User: Which surface of this ERCC4 domain-containing protein does the minibinder cover?

The target sequence is MVIKPEIRREMPALGLLPPPDEGFWIVVDTREQTPYFRDYPQVVVKKLDAGDYSLKGFEKEIAVERKGVNDFLTCVGKERERFQRELERMEGYRLKALVIEGTEEDIYTSGFSQLPAATIRWSLMSFMIRYGLHIVLAPRKQAERWVFDMLYYYYTRKRKGTL

The starting binder is QLTKADEKHIDLMGLLPLTKAAVEEEGPEKYRDFANNLIEMSQRALEKIDFSDANAEQLRQGIAALQKALQ

Co-folded model of the target and the binder:
């Protein structure tokens, strides 16, 4: 017996939307070794002052950082001062986001960095409140969709004059 | 009024006692590397940043308490 997909889900799975016009170009930083959006038709690679993802024409107001769980934990601990300098470079940006490729449980229970869970939680609050950093935790595929949806929403609302 | 340098270092006042509590509850070895890094960051901040007397004293007390917990 084949279970129909519609019965298992309230909404259909959504792929990445086509570019809304010829001006929509996702910028991927040159240092991103395994980038998102590999098959997306309008992607350009260039050096960004901050973040791993942005939009063409908006590079100084949009920064989206991508980190694995262990890379993020390094930014809470050993590389904290370096990470905070990057957040300072984003001052004045309209969209500042970090997507972490994992769950909350992953960051609190990782054996990689041996950080107290309360210290990690306090640091998350500091990054969000002091630096205005939007933080998303999701597996890699969903994290890619989060980044896409943030950029798509930003672009389309900017084009309409409603952002 | 805090400067941006002060803002990024004011977190140390909260992180030191949270880390001390974890060290006291679970023992020092699990968190030793992070706790030592946090102490070093706090000591550098005291050398380079002109904190208020109250904030500097709070940082010094947090450092000393965490160092003692690691013994």
């Amino acid at each position: 017996m084949v279970i129909k997909p519609e019965i298992r889900r309230e909404m259909p799975a959504l792929g990445l939307l086509p570019p809304p016009d010829e001006g929509f170009w996702i910028v991927v930083d040159t240092r991103e070794q395994t980038p998102y959006f590999r098959d997306y038709p309008q992607v350009v690679v260039k050096k960004l002052d901050a973040g791993d993802y942005s939009l063409k024409g908006f590079e100084k107001e949009i920064a989206v950082e991508r980190k694995g769980v262990n890379d993020f934990l390094t930014c809470v601990g050993k590389e904290r001062e370096r990470f905070q300098r990057e957040l300072e470079r984003m001052e004045g940006y309209r969209l500042k986001a970090l997507v972490i490729e994992g769950t909350e449980e992953d960051i609190y229970t990782s054996g990689f960095s041996q950080l107290p869970a309360a210290t990690i939680r306090w640091s998350l609050m500091s990054f969000m409140i002091r630096y205005g950093l939007h933080i998303v935790l999701a597996p890699r595929k969903q994290a890619e969709r989060w980044v896409f949806d943030m950029l798509y929403y930003y672009y389309t609302r900017k084009r309409k004059g409603t952002l | 009024q805090l400067t941006k340098a002060d803002e990024k270092h004011i977190d140390l006042m909260g992180l030191l006692p949270l880390t001390k509590a974890a060290v006291e509850e679970e023992g020092p070895e699990k968190y030793r590397d992070f706790a030592n890094n946090l102490i070093e960051m706090s000591q550098r901040a005291l050398e380079k940043i002109d904190f208020s007397d109250a904030n500097a004293e709070q940082l010094r007390q947090g450092i000393a308490a965490l160092q003692k917990a690691l013994q």

Model: It covers two largely helical stretches of the target. One includes G77, R80 and E81. The other runs from the loop at Q114, L115 and P116 through T119 and W122 to R130. The site offers both nonpolar patches and charged groups, and the binder meets it with its first two helices. The binder has 71 residues, so every higher number belongs to the target.

All the structures and outcomes here are computed predictions, not measurements. Each design is compared with the reference, meaning the best design so far, initially the starting binder.

User: What does L18M/Y31L do?

Model: It makes a poorer predicted binder. In the reference, L18 on helix 1 rests against the target's A118 and W122, while Y31 on helix 2 covers Q114, L115 and P116. Leucine offers that loop less surface than tyrosine, which may matter, but the variant has no reliable placement from which to read new contacts. Neither substitution is kept.

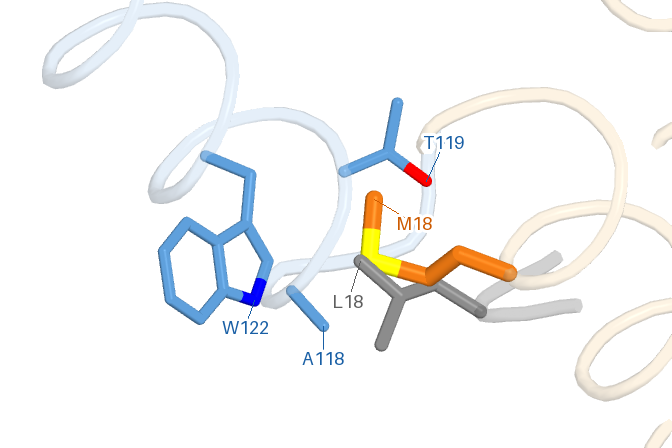
L18M near target A118, T119 and W122, with the old side chain gray, the new one orange and target residues blue. Throughout, dashed lines are the polar contacts of just the one model drawn; the discussion ignores those that don't recur across predictions.

User: How about L15I/A22D/Y31W?

Model: The modelled interface deteriorates, and the binder's position becomes uncertain. L15 ordinarily lies against T119 and W122, and A22 against P116. These substitutions move a branch closer to the backbone, put a charge beside that proline and enlarge the ring at 31. Any could disturb the fit, so the starting binder remains the reference.

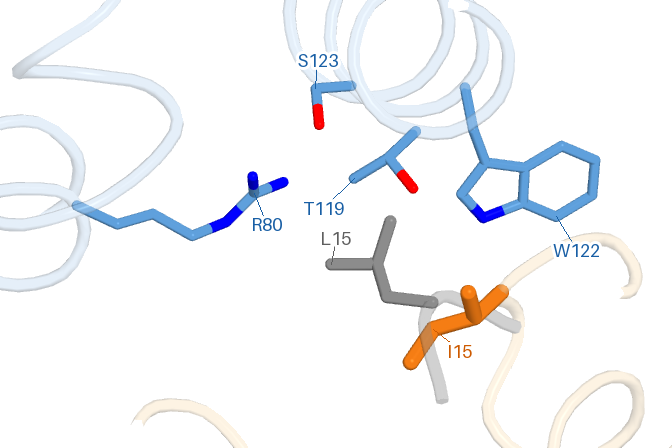
L15I, overlaid on the earlier pose, with target R80, T119, W122 and S123.

User: And L15M/N37H/F51L?

Model: This is a better predicted binder and becomes the reference. M15 keeps the T119 contact and reaches R80 in place of W122. N37 hydrogen-bonded to the backbone of G77, whereas H37 bonds to the backbone of K78 and also leans on that residue. Binder T19 gains contact with P116. Position 51, in a loop, stays clear of the target. Methionine's flexible reach and histidine's added surface plausibly help, though their shares cannot be separated.

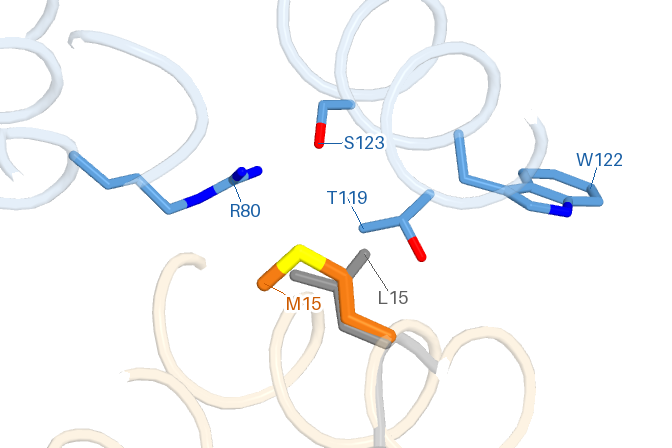
L15M with target R80, T119, W122 and S123.

User: What happens with K4Y/A22Y/H37W?

Model: The modelled interface deteriorates sharply, with no dependable binding arrangement, and the design is dropped. Large aromatics replace K4 against the target's E91, A22 against P116 and H37 against K78. Crowding is a reasonable guess, especially where an alanine already touches the target.

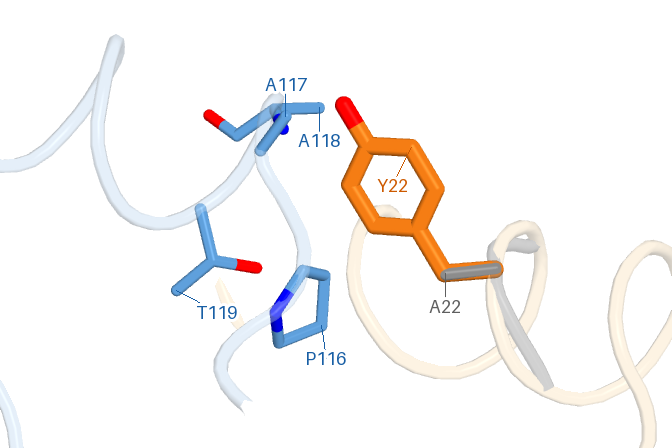
A22Y, overlaid on the earlier pose, with target P116, A117, A118 and T119.

User: What about the polar substitutions K4E/E7Q/K30N?

Model: They give a much poorer predicted binder whose placement is unresolved. In the reference, E7 only grazes R130 and K30 only grazes Q114, while K4 lies against E91. A glutamate at 4 could be repelled by that acidic neighbour, although it is not tested alone. The reference stands.

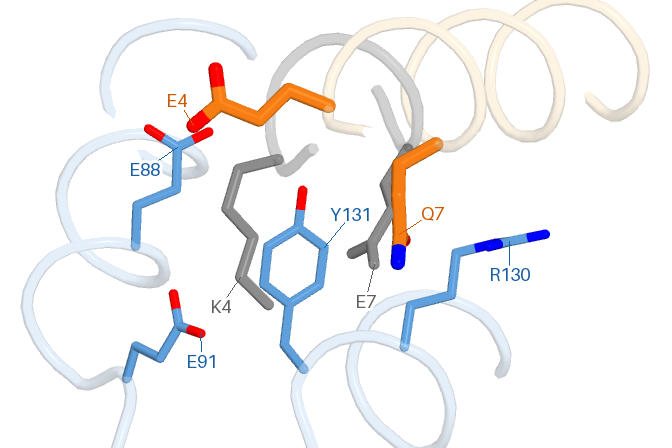
K4E and E7Q, overlaid on the earlier pose, with target E88, E91, R130 and Y131.

User: How does M15E/L18Y/F34Y fare?

Model: It is a far poorer predicted binder and is set aside. No trustworthy pose emerges. All these positions provide packing: M15 against R80 and T119, L18 against A118 and W122, and F34 against G77, L115, P116 and T119. Burying a carboxylate or hydroxyl there could cost hydrogen bonds to water without replacing them.

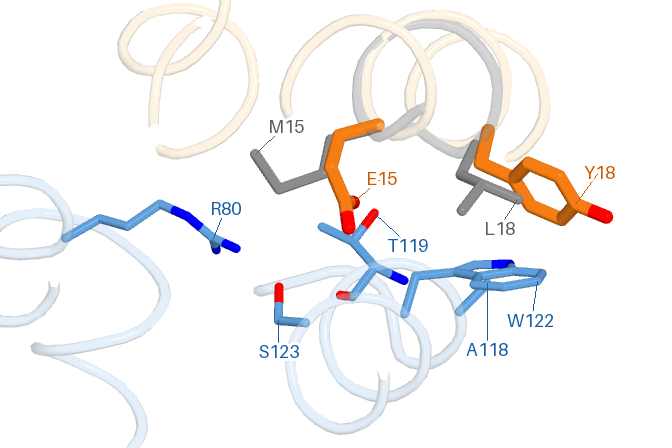
L18Y and M15E, overlaid on the earlier pose, with target R80, A118, T119, W122 and S123.

User: What does Y31F do by itself?

Model: The modelled interface deteriorates greatly, so tyrosine stays. Removing only its hydroxyl leaves the binder without a convincing placement. Y31's contacts with Q114, L115 and P116 are packing contacts, with no identified hydrogen bond, so they do not explain why the hydroxyl matters. An aromatic ring alone appears insufficient.

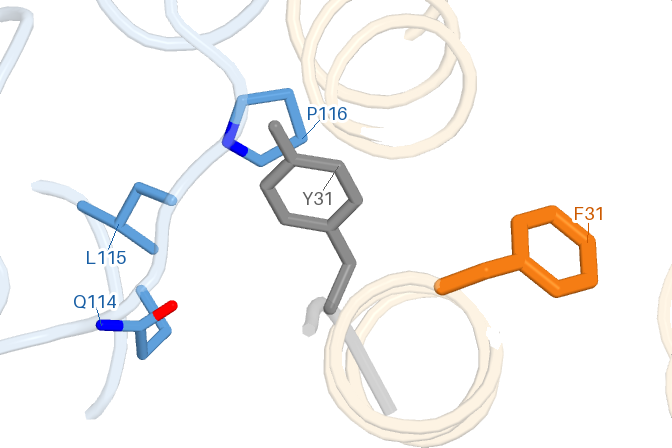
Y31F, overlaid on the earlier pose, with target Q114, L115 and P116.

User: And H9F/I49E?

Model: The modelled interface improves, and both substitutions enter the reference. Neither position 9 on helix 1 nor position 49 in a loop touches the target consistently, before or after. Salt bridges from binder K8 to E88 and from binder D11 to R130 even disappear. The contacts do not account for the gain, though an effect on the binder's own fold is possible.

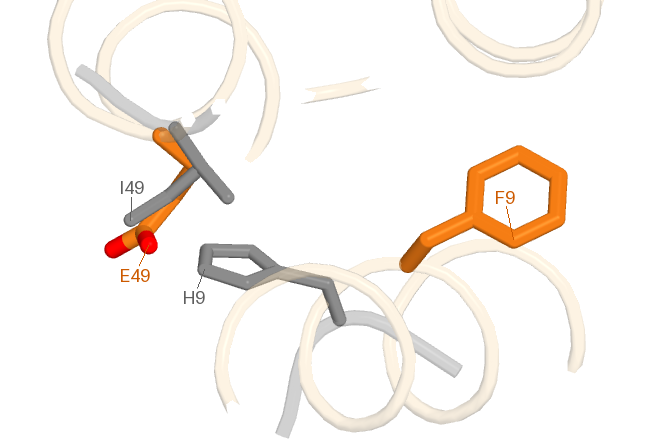
H9F and I49E, with no target residue close enough to be drawn.

User: What comes of I10Q/L18M/K30A?

Model: A poorer predicted binder, which is not retained. Q10 rests on R130, which I10 only brushed, and M18 keeps leucine's partners, A118 and W122. A30, however, scarcely reaches Q114, where K30 made proper contact in this reference. That loss, or a less snug fit from methionine, may outweigh the added contact.

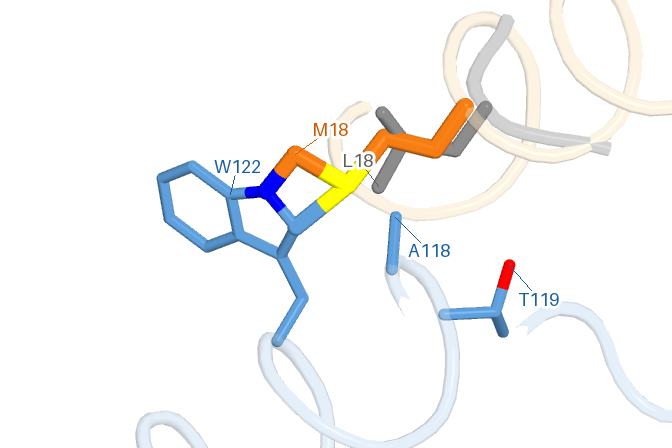
L18M with target A118, T119 and W122.

User: What about H37E/R44K on helix 2?

Model: The modelled interface holds about steady, and the reference is unchanged. E37 still lies against K78 but lacks histidine's backbone hydrogen bond. K44 hardly reaches E81, with which R44 formed a salt bridge, and binder M41 also loses contact with E81. Either these interactions are dispensable here, or an acid near K78 compensates.

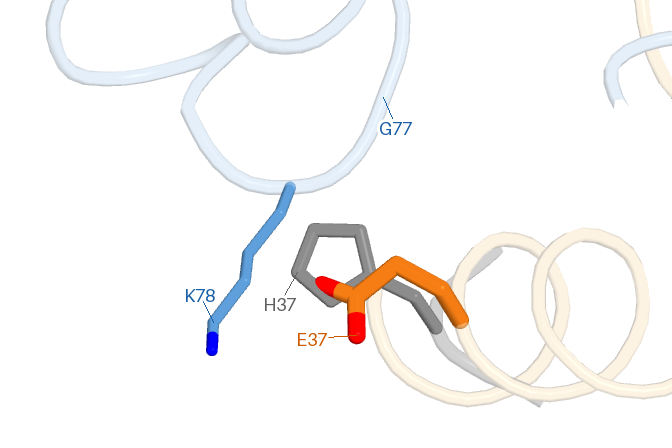
H37E with target G77 and K78.

User: How does E7Q/L18Y compare?

Model: It is a poorer predicted binder, so neither substitution stays. Position 7 only skims R130 either way. Y18 keeps the contacts with A118 and W122 and adds a hydrogen bond to W122. The extra bond evidently does not ensure a gain: the ring may fit less well than leucine, or removing the negative charge near R130 may hurt.

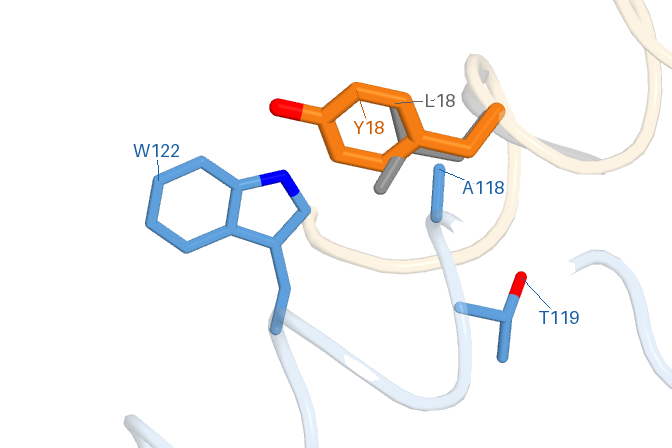
L18Y with target A118, T119 and W122.

User: What does the charge reversal K8E do?

Model: It yields a better predicted binder, the new reference. K8 had been pairing with the target's E81, whereas E8 forms a salt bridge with R130. Binder E7 now settles against R130 too, and I10 and D11 gain backbone hydrogen bonds with W122. D11 gives up its salt bridge to R80 and hydrogen bond to Q84. This substitution alone produces the gain, apparently by reseating helix 1 toward R130 and W122.

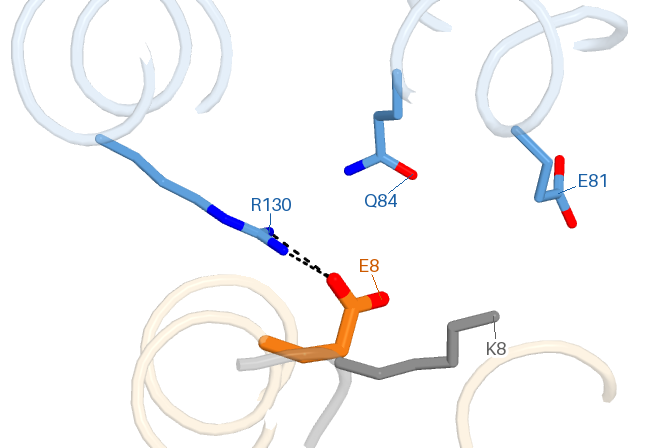
K8E with target E81, Q84 and R130.

User: And E57A?

Model: The modelled interface is essentially unchanged. Position 57 is on helix 3, and neither glutamate nor alanine makes lasting contact with the target, which fits the neutral result. The reference keeps E57.

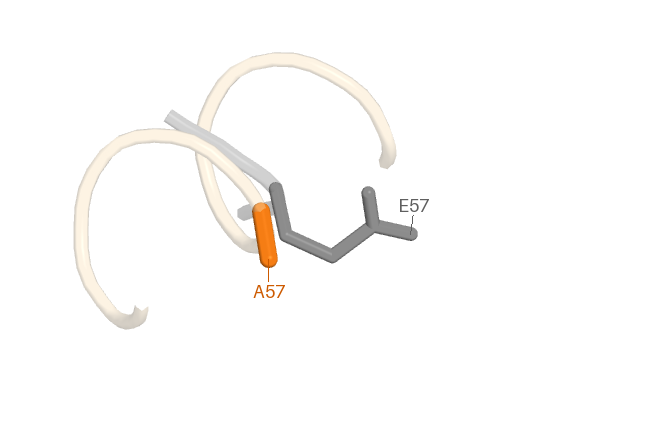
E57A, with no target residue close enough to be drawn.

User: What happens with K4P/Y31L/R44T?

Model: The modelled interface deteriorates severely, and the design is discarded. K4's salt bridge, now with E88, is lost, and P4 just grazes R130. L31 retains L115 and P116 but misses Q114. T44 has no regular target contact, ending the salt bridge with E81. Both helices lose interactions, and proline may also distort helix 1.

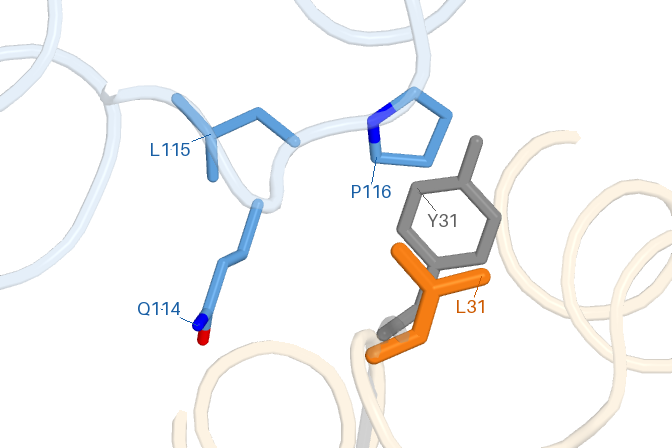
Y31L with target Q114, L115 and P116.

User: How about E7L/S52T/E57A?

Model: This design is a better predicted binder and takes over as the reference. E7 both lay against R130 and formed a salt bridge with it, while L7 keeps only the packing. Leucine may suit the arginine's hydrocarbon stem, with E8 supplying the opposite charge. Loop position 52 and position 57 stay away from the target. E57A alone was neutral, which makes E7L a plausible contributor, but S52T cannot be excluded.

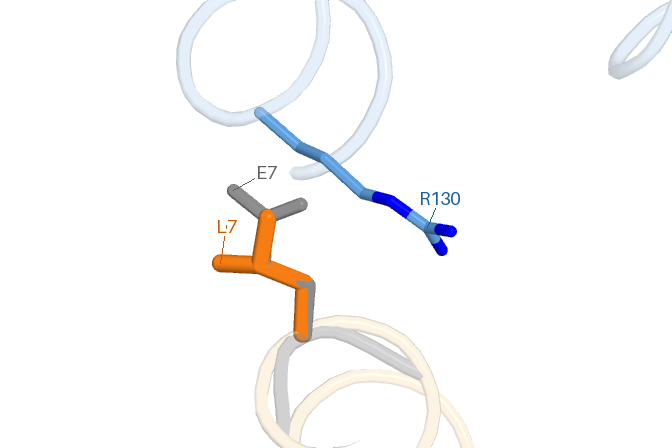
E7L with target R130.

User: What does M41N do?

Model: It makes a much poorer predicted binder, so methionine stays. M41 on helix 2 lies across R80 and E81, and the shorter asparagine trades that packing for a hydrogen bond to E81. With no other substitution involved, the inference is that covering these charged residues' carbon stems is worth more than that bond.

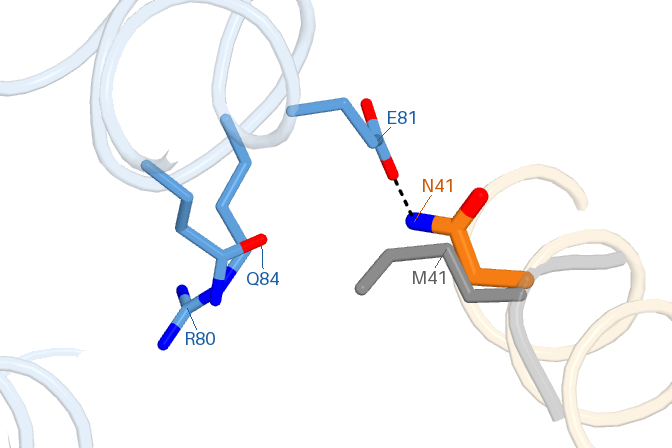
M41N with target R80, E81 and Q84.

User: And Y31I/F34H?

Model: The modelled interface deteriorates drastically, leaving no credible pose, and the reference stands. Y31 and F34 together cover the target's L115 and P116. Isoleucine removes one ring, and histidine makes the other smaller and more polar, probably weakening their shared packing. Given the sensitivity of position 31, F34H's own cost is unclear.

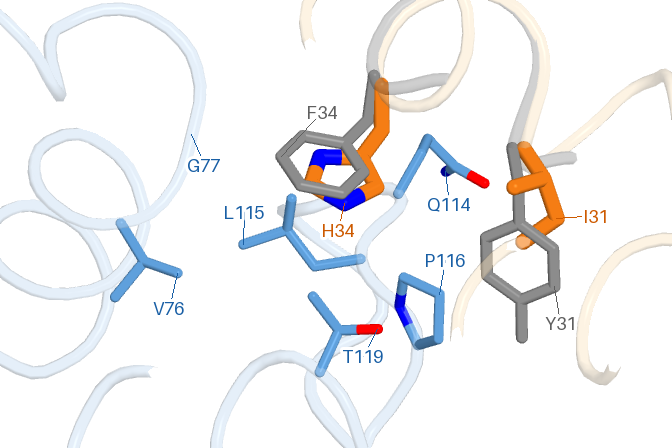
F34H and Y31I, overlaid on the earlier pose, with target V76, G77, Q114, L115, P116 and T119.

User: What is the result of L7A/M15L/M41I?

Model: It is a poorer predicted binder and is not adopted. A7 still touches R130, but L15 returns to W122 in place of R80, and I41 keeps only E81. Binder I10 loses its backbone hydrogen bond with W122, and T19 loses its hold on P116 and T119. Both methionines had covered R80, suggesting that their reach matters as well as their nonpolar character.

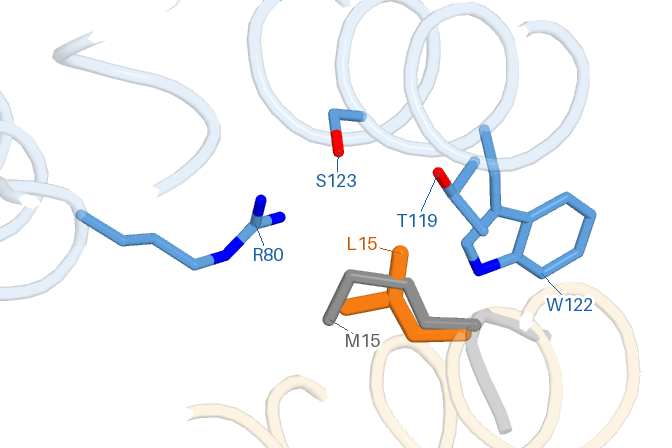
M15L with target R80, T119, W122 and S123.

User: How does E8D/L18V/Y31S fare?

Model: The modelled interface deteriorates substantially, so none of these is kept. D8 preserves the salt bridge with R130, but V18 touches A118 and T119 instead of reaching W122, and S31 only brushes Q114 and P116. Binder F34 loses P116, and K4 comes close to the similarly charged R130. The shorter side chains probably leave the nonpolar surface poorly covered.

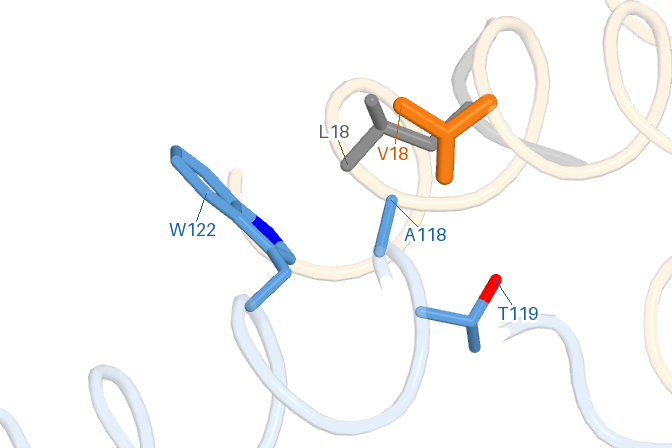
L18V with target A118, T119 and W122.

User: Which design is best overall?

Model: The one carrying E7L/K8E/H9F/L15M/N37H/I49E/F51L/S52T/E57A. It is a far better predicted binder than the start, and its interface is modelled with confidence.

Its sequence is QLTKADLEFIDLMGMLPLTKAAVEEEGPEKYRDFANHLIEMSQRALEKEDLTDANAAQLRQGIAALQKALQ

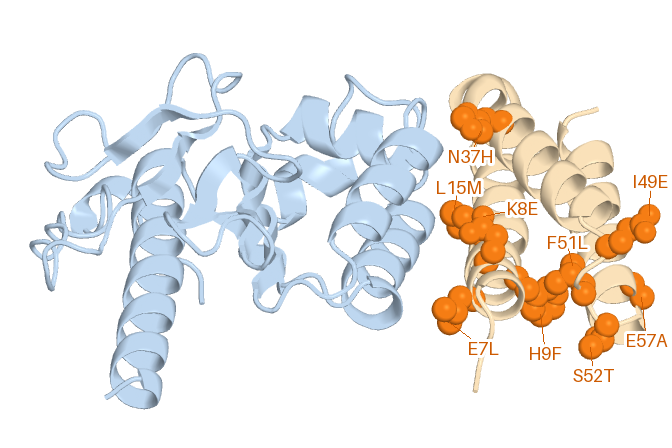
The final complex, with the target pale blue, the binder pale orange and side chains that differ from the start shown as orange spheres.

User: So what does this target want from a binder?

Model: The predictions favor broad packing with well-placed charges around it. On binder helix 2, Y31 and F34 cover the target's L115 and P116, and long, nonpolar M41 spans R80 and E81. The single substitutions make the strongest case for tyrosine at 31 and methionine at 41. H37 and R44 both engage E81 in the final design, though those positions appear more tolerant.

On helix 1, the favored arrangement has flexible M15 against R80 and T119, L18 against A118 and W122, and small T19 and A22 beside P116. Around R130, it has nonpolar L7 and acidic E8 and D11, with the acid at 8 supported by its own test. D11 also hydrogen-bonds to S126, I10 and D11 make backbone hydrogen bonds with W122, and K4 pairs with E88.

The predictions argue against replacing Y31, even with phenylalanine, and against trading M41's packing for a short polar side chain. More tentatively, since those substitutions come in groups, they disfavor replacing K4 or L18, adding bulk or charge at 22, and putting polar groups at 15 or 34.